How does a binder grip a surface where small helical side chains lie among charged groups and proline-bearing loops? It has to cover the nonpolar parts without burying a charge or leaving a backbone group unpaired. That is the problem posed by this site on a nuclear transport factor 2 family protein from an Acidimicrobiia bacterium.

The target sequence: MTTAERPITESRIREFFDACNAGDVDAIASFFTHDAVYYGSLGPDDDGTAYRGVDEVRAGMAAFLGNYRDAHYSDVSVHVLGDRGFATWTFSGVPPSGEPFRYRGVDILEFAGNLIKKKDAFRKERTEPTGR

The starting binder, a nanobody: QVQLVESGGGLVQAGGSLRLSCAASGSTFSIELNGWYRQAPGKERELVAAIVPGNGKTYYADSVKGRFTISRDNAKNTVYLQMNSLKPEDTAVYYCAAVSWMTGIRYWGQGTQVTVSS

In silico complex, binder last:
């Protein structure tokens, strides 16, 4: 169990992405504060689809990762500046009813101690189907 | 255009069992059913169970661990919640959930009532 007393590190955030790559929704949730918010990189609202509170964040991350075979974050680069930071990455996977895809993205992060309070995800939108 | 429909709810004695089902219909090609929620009167909706479709890992709220099991039938595009050793505090409307991988839109079913009498 981590505590809010220790500052977040780049290594800690890399462990978060390792948990995502393992599909370990309990481990994923353990990186978030109780009142954390996750804004998905897709959704109908200005903030995408929002998941508020650690239980909702668990569900949102599980839903996102579970939509793909071989869901994987690669090329992860993490930068921490006090209680804020960001991570850039490439996400890849095979949706059940679609073609394999990959896209680059960024998480804008806010921290409370060594826990994530806000994860605001953005992706490079692919505006054409593969082969266009 | 997407509908999630729960079934299998009802009235059951404490200690009993129910099996909930959820099916998606309509334009479902981008929809992956992955969770069950419940809402009791006067309380906020809470996550009960989730399943990661790719690797089958599951999550359960502490209040239901060991008693409830989430599962999927990929061929039927259906998710299930087996509820054993039911307690009065499990009384709630149960909803299945999905998020589209294409749009990020979150879908909820209409809910099915589960009532556990003491």
């Amino acid at each position: 169990m981590t505590t809010a007393e220790r500052p977040i590190t780049e290594s800690r955030i890399r462990e978060f992405f390792d948990a995502c790559n393992a599909g370990d929704v309990d481990a994923i949730a353990s990186f978030f504060t109780h009142d954390a918010v996750y804004y998905g990189s897709l959704g109908p609202d200005d903030d995408g689809t929002a998941y508020r509170g650690v239980d909702e964040v668990r569900a949102g991350m599980a839903a996102f990762l579970g939509n793909y075979r071989d869901a994987h974050y690669s090329d992860v680069s993490v930068h921490v500046l006090g209680d804020r930071g960001f991570a850039t990455w490439t996400f890849s996977g095979v949706p059940p009813s679609g073609e394999p895809f990959r896209y680059r993205g960024v998480d804008i992060l806010e921290f409370a101690g060594n826990l994530i309070k806000k994860k605001d995800a953005f992706r490079k939108e692919r505006t054409e189907p593969t082969g266009r | 255009q997407v509908q999630l429909v729960e079934s299998g709810g009802g009235l059951v004695q404490a200690g009993g069992s129910l099996r909930l089902s959820c099916a998606a219909s309509g334009s479902t090609f981008s929809i992956e059913l992955n969770g069950w929620y419940r809402q009791a009167p006067g309380k906020e909706r809470e996550l009960v169970a989730a399943i990661v479709p790719g690797n089958g890992k599951t999550y359960y709220a502490d209040s239901v661990k060991g008693r409830f099991t989430i599962s999927r039938d990929n061929a039927k595009n259906t998710v299930y919640l087996q509820m054993n050793s039911l307690k009065p505090e499990d009384t709630a409307v149960y909803y299945c959930a999905a998020v589209s991988w294409m749009t990020g839109i979150r879908y909820w079913g209409q809910g099915t009532q589960v009532t556990v009498s003491s």

None of these binders has been made or assayed, so all structures and binding effects are computed predictions. Residues are numbered sequentially along each chain, without an antibody numbering scheme.

In the starting model, the nanobody's CDR loops meet a target helix carrying E56, A63 and N67, a strand carrying T49 and Y51, and loops around G43 and P96. Each mutant is compared with the parent sequence, meaning the best design so far, and a substitution is kept only if it improves on that parent.

## Methionine at 30

What happens with S30->M, which puts a long, flexible side chain in CDR1?

Result: The predicted effect is strongly negative. The binder's S30 has no consistent contact with the target, yet the mutant cannot be placed with confidence. No lost contact accounts for this.

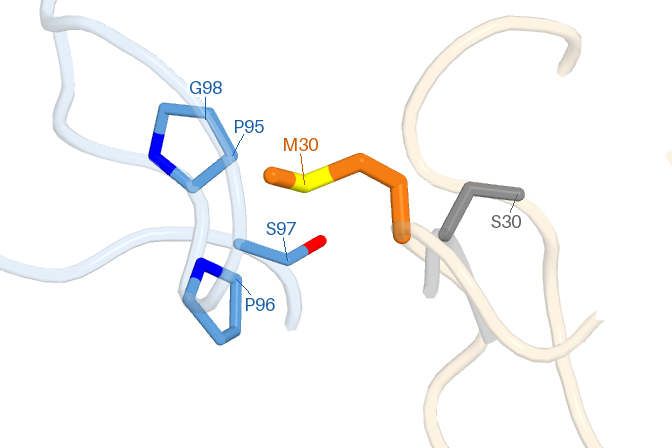
S30->M laid onto the parent's pose near target P95, P96, S97 and G98, with the old side chain gray, the new one orange and target residues blue. Only one of the repeated predictions is pictured each time, with dashes for its possible hydrogen bonds; only those that persist from model to model count as bonds in the text.

## Arginine at 100

How does CDR3 respond to the positive charge of S100->R?

Result: This substitution is predicted to impair binding severely. The serine only grazes target N67, and arginine leaves no reliable pose. Its bulk or charge may disturb the loop, though the contacts cannot show that.

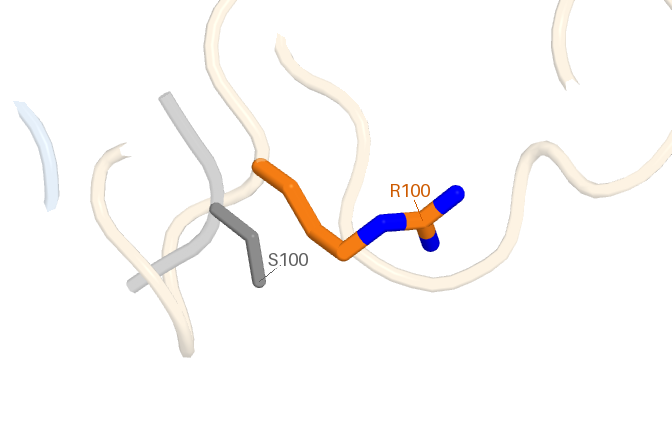
S100->R, with no target residue close enough to be drawn.

## Leucine at 29

What comes of F29->L, which trades a CDR1 ring for a branched chain?

Result: The change is predicted to be neutral. The backbone of binder F29 hydrogen-bonds to target S97, whereas leucine just brushes target P96. Neither the ring nor that bond seems essential, and the parent keeps F29.

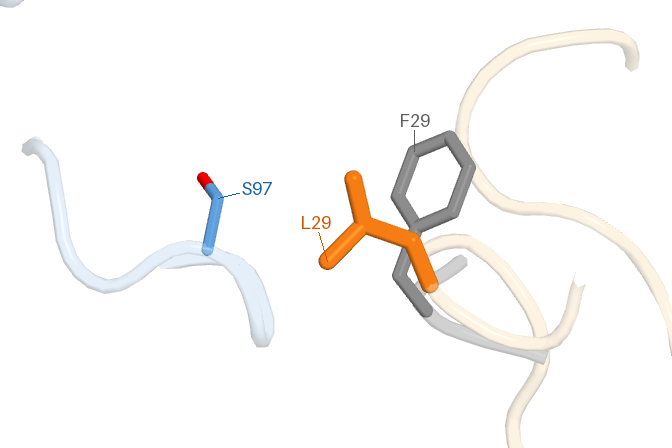
F29->L beside target S97.

## Phenylalanine at 32

What does E32->F do by replacing a CDR1 acid with an aromatic ring?

Result: It is predicted to improve binding. The glutamate rests against target N67. Phenylalanine keeps that contact, extends to target G66 and P96, and forms a backbone hydrogen bond to N67. A ring probably suits the flat glycine and nonpolar proline better than a carboxylate, which is costly to strip of water. F32 joins the parent sequence.

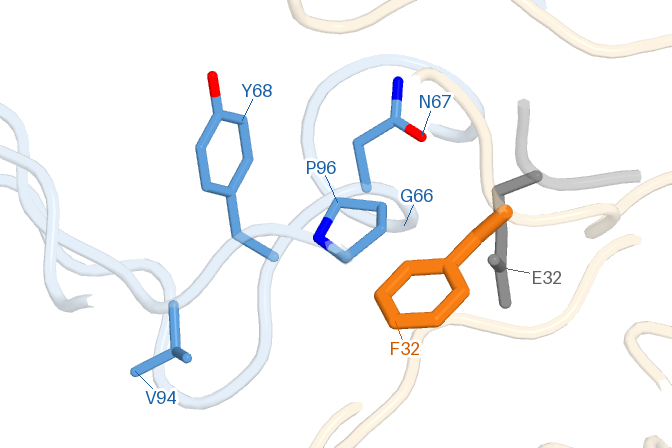
E32->F among target G66, N67, Y68, V94 and P96.

## Arginine at 104

How does G104->R fare in CDR3?

Result: The mutant is far inferior by the score. The binder's G104 hydrogen-bonds through its backbone to target T49, and with arginine the complex has no dependable pose. Such a close backbone approach probably leaves little room for a large side chain.

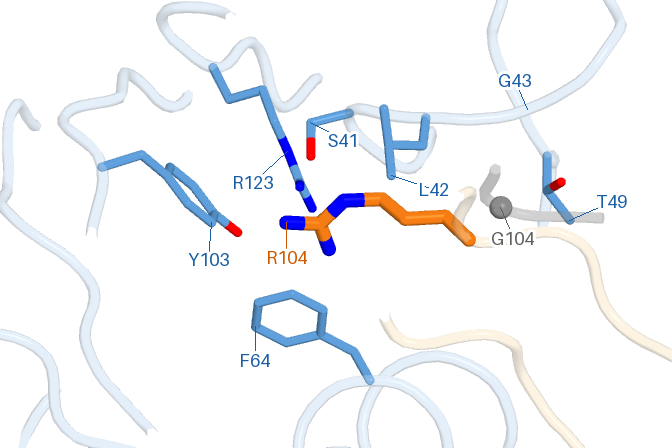
G104->R laid onto the parent's pose, near target L42, G43, T49 and F64.

## Glycine at 106

What follows when R106->G removes a CDR3 side chain?

Result: The substitution is predicted to be highly deleterious. Binder R106 lies against target Y51 and forms a salt bridge with target E56. Glycine can do neither, and no convincing pose emerges. Lost packing, lost charge pairing and a floppier loop could all contribute.

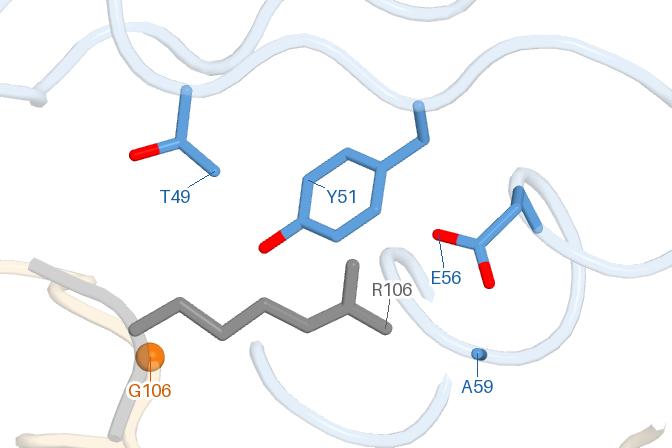
R106->G laid onto the parent's pose, with target T49, Y51, E56 and A59.

## Tyrosine at 32

What does the added hydroxyl of F32->Y do in CDR1?

Result: Predicted binding is essentially unchanged. The pose shifts, taking the ring from target G66 and P96 to A63 and F64. It keeps its N67 contacts and gains a hydrogen bond to target Y51.

Elsewhere, binder L33 reaches target A59 and A63, and binder Y37 hydrogen-bonds to target E56, while binder P53, V99 and W101 lose contacts with the helix. Gains and losses appear to cancel, so F32 stays.

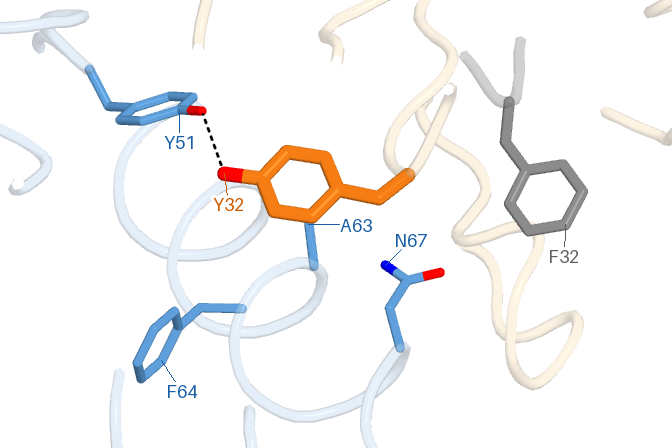
F32->Y with the old binder laid onto the new pose, showing target Y51, A63, F64 and N67.

## Leucine at 31

How does I31->L, which moves a branch point in CDR1, affect the complex?

Result: The predicted effect is negative. Isoleucine skims target N67 and P96, while leucine settles against P96 in a shifted pose. The binder's Y37 and L47 gain contact with target E56, but its F32 leaves target G66 and P96, and its P53 leaves G66. The exchange apparently costs more than it returns.

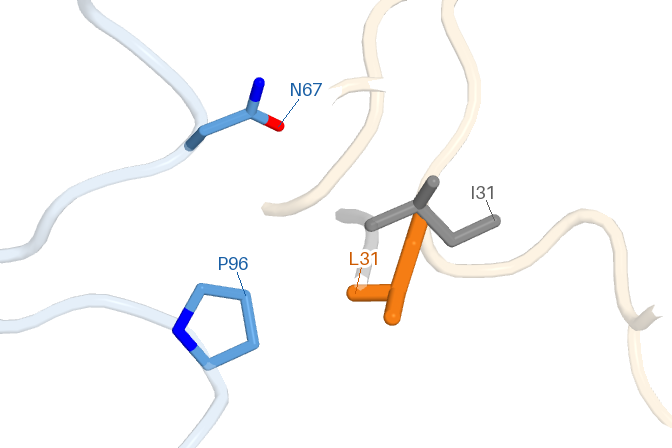
I31->L beside target N67 and P96.

## Glutamate at 59

What is the effect of Y59->E, which turns a CDR2 ring into an acid?

Result: Binding is predicted to be badly impaired. The tyrosine lies across target V25, D26 and R58, and the mutant has no trustworthy pose. Although glutamate might pair with R58, it would also bring a negative charge near acidic D26 and nonpolar V25, a plausible source of the penalty.

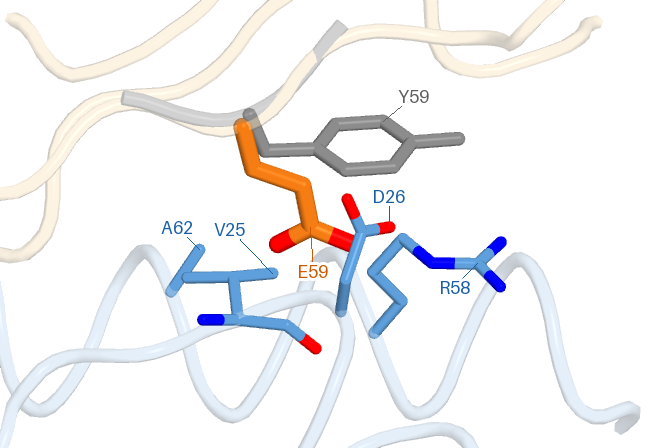
Y59->E laid onto the parent's pose, with target V25, D26, R58 and A62.

## Valine at 53

What happens when P53->V replaces a proline in CDR2?

Result: This mutant is superior by the score. The proline touches target G66, but valine makes no lasting target contact. The pose shifts instead: binder L33 meets target A59 and A63, and binder F32 moves from target G66 and P96 to A63, which binder V99 releases.

The benefit therefore looks indirect, perhaps because a freer backbone lets the binder sit differently on the helix. V53 is carried forward.

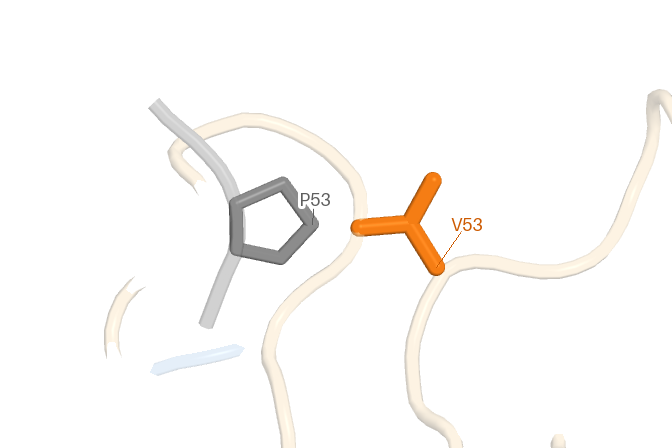
P53->V with the old binder laid onto the new pose, and no target residue close enough to be drawn.

## Phenylalanine at 103

How does a ring in place of a small polar group, T103->F, work out in CDR3?

Result: The predicted effect is large and negative. Both residues form the same backbone-to-backbone hydrogen bond with target G43, and binder Y59 even gains a contact with target A59. The contacts leave the drop unexplained.

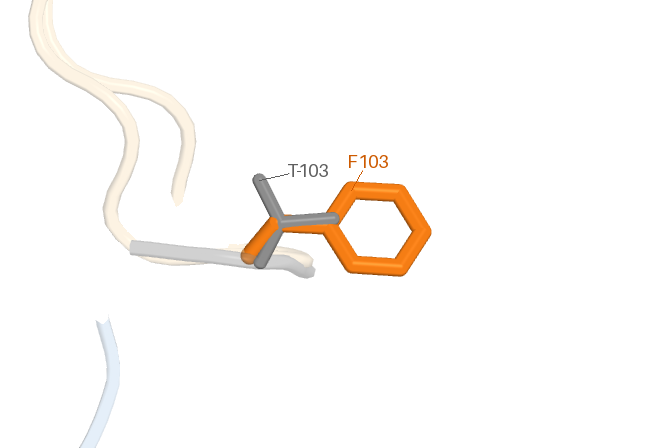
T103->F, with no target residue near enough to be shown.

## Arginine at 54

What does G54->R do by adding a long, basic side chain to CDR2?

Result: It is predicted to be strongly beneficial. Glycine makes only glancing contact with target G66. Arginine lies along target N67 and hydrogen-bonds to the backbones of N67 and V94.

Its guanidinium group is a good donor for backbone carbonyls, and linking the end of the helix to the neighboring loop apparently outweighs repulsion from nearby target R69. R54 enters the parent sequence.

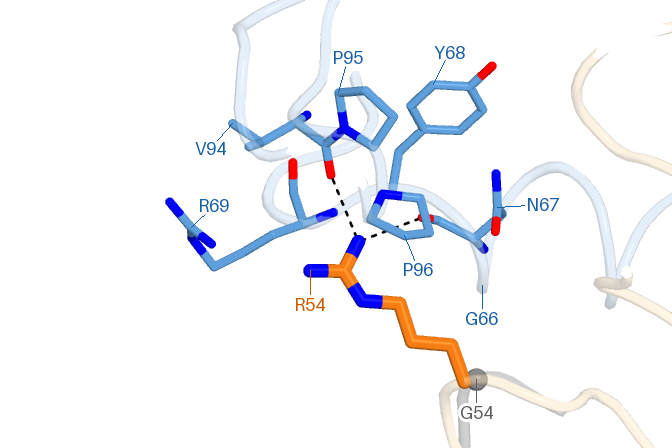
G54->R with target G66, N67, R69, V94 and nearby residues.

## Serine at 59

What comes of shrinking a CDR2 side chain with Y59->S?

Result: The substitution is predicted to be neutral. Tyrosine now covers target V25, R58 and A62, whereas serine hardly reaches R58 and A59. Binder K57 takes over contact with V25, and binder W101 loses target P95.

The ring seems dispensable here, which suggests that glutamate's earlier penalty comes from its charge, although the two mutants have different parents. Y59 is retained.

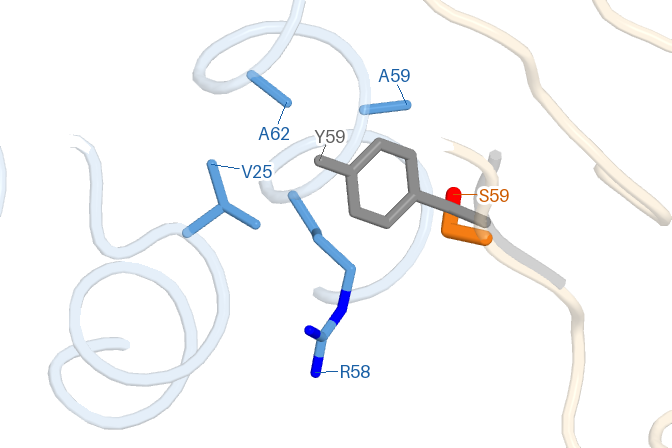
Y59->S facing target V25, R58, A59 and A62.

## Threonine at 101

How does W101->T, a large-to-small change in CDR3, turn out?

Result: It is predicted to impair binding sharply. Tryptophan spans target N67, P95 and P96, while threonine reaches only N67. Binder F29 also loses its contact with P96. Proline rings stack well against aromatic faces, so uncovering them is the likely cost.

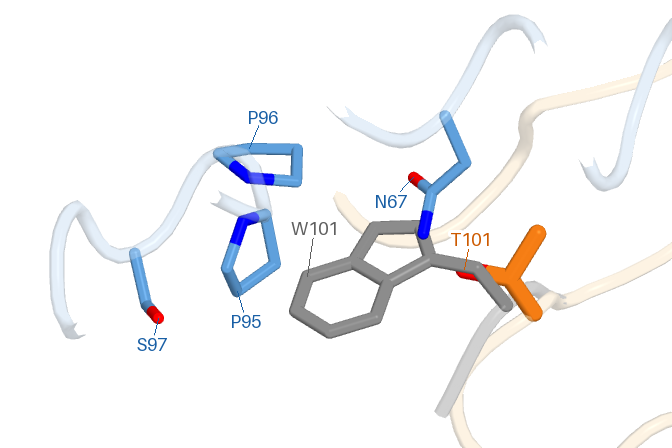
W101->T near target N67, P95, P96 and S97.

## Leucine at 32

What happens with F32->L, which makes this CDR1 side chain aliphatic?

Result: The mutant is markedly inferior by the score. Phenylalanine sits against target A63, F64 and N67, and leucine keeps A63 and N67 but misses F64. Binder L33, L47 and W101 also lose contact with target A59, D55 and P95, respectively. With tyrosine matching phenylalanine and glutamate falling short, this position appears to favor an aromatic ring specifically.

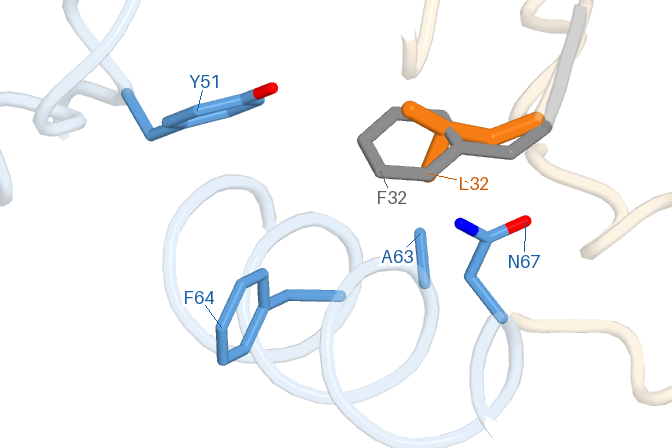
F32->L among target Y51, A63, F64 and N67.

## What this target wants

The best design carries E32->F/P53->V/G54->R. It is far superior to the starting nanobody by the score, and its interface is predicted with confidence.

Its sequence: QVQLVESGGGLVQAGGSLRLSCAASGSTFSIFLNGWYRQAPGKERELVAAIVVRNGKTYYADSVKGRFTISRDNAKNTVYLQMNSLKPEDTAVYYCAAVSWMTGIRYWGQGTQVTVSS

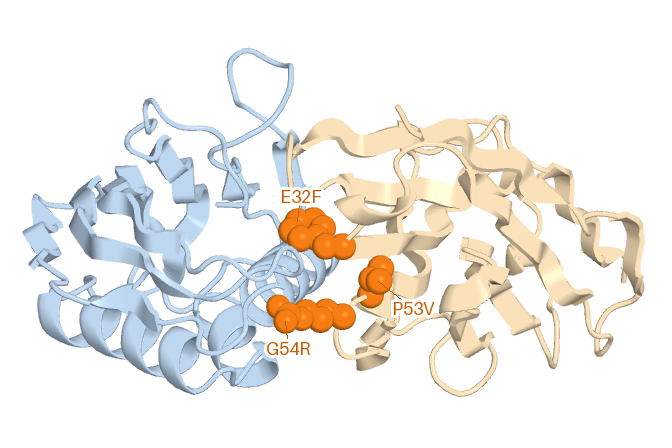
The whole complex, with the target pale blue, the binder pale orange and side chains that differ from the start as orange spheres.

The predictions favor an aromatic ring at binder position 32, against target A63, F64 and N67, and tryptophan at 101 over the target's prolines. They favor arginine at 54 to hydrogen-bond with the backbone of target N67 and V94, and valine over proline at 53. Binder L33 and framework residues Y37 and L47 also line the helix in the model, though none is substituted here.

In CDR3, the predictions favor keeping T103 and G104, whose backbones bond to target G43 and T49. The same goes for R106, although in the best design it bonds to the backbone of target A50 and no longer pairs with E56.

Binder positions 29 and 59 show some latitude, accepting leucine and serine respectively. The predictions argue against an acid at 59, leucine at 31 or 32, shrinking 101 or 106, and bulky replacements at 30, 100, 103 or 104, even where the existing side chain seems to touch very little.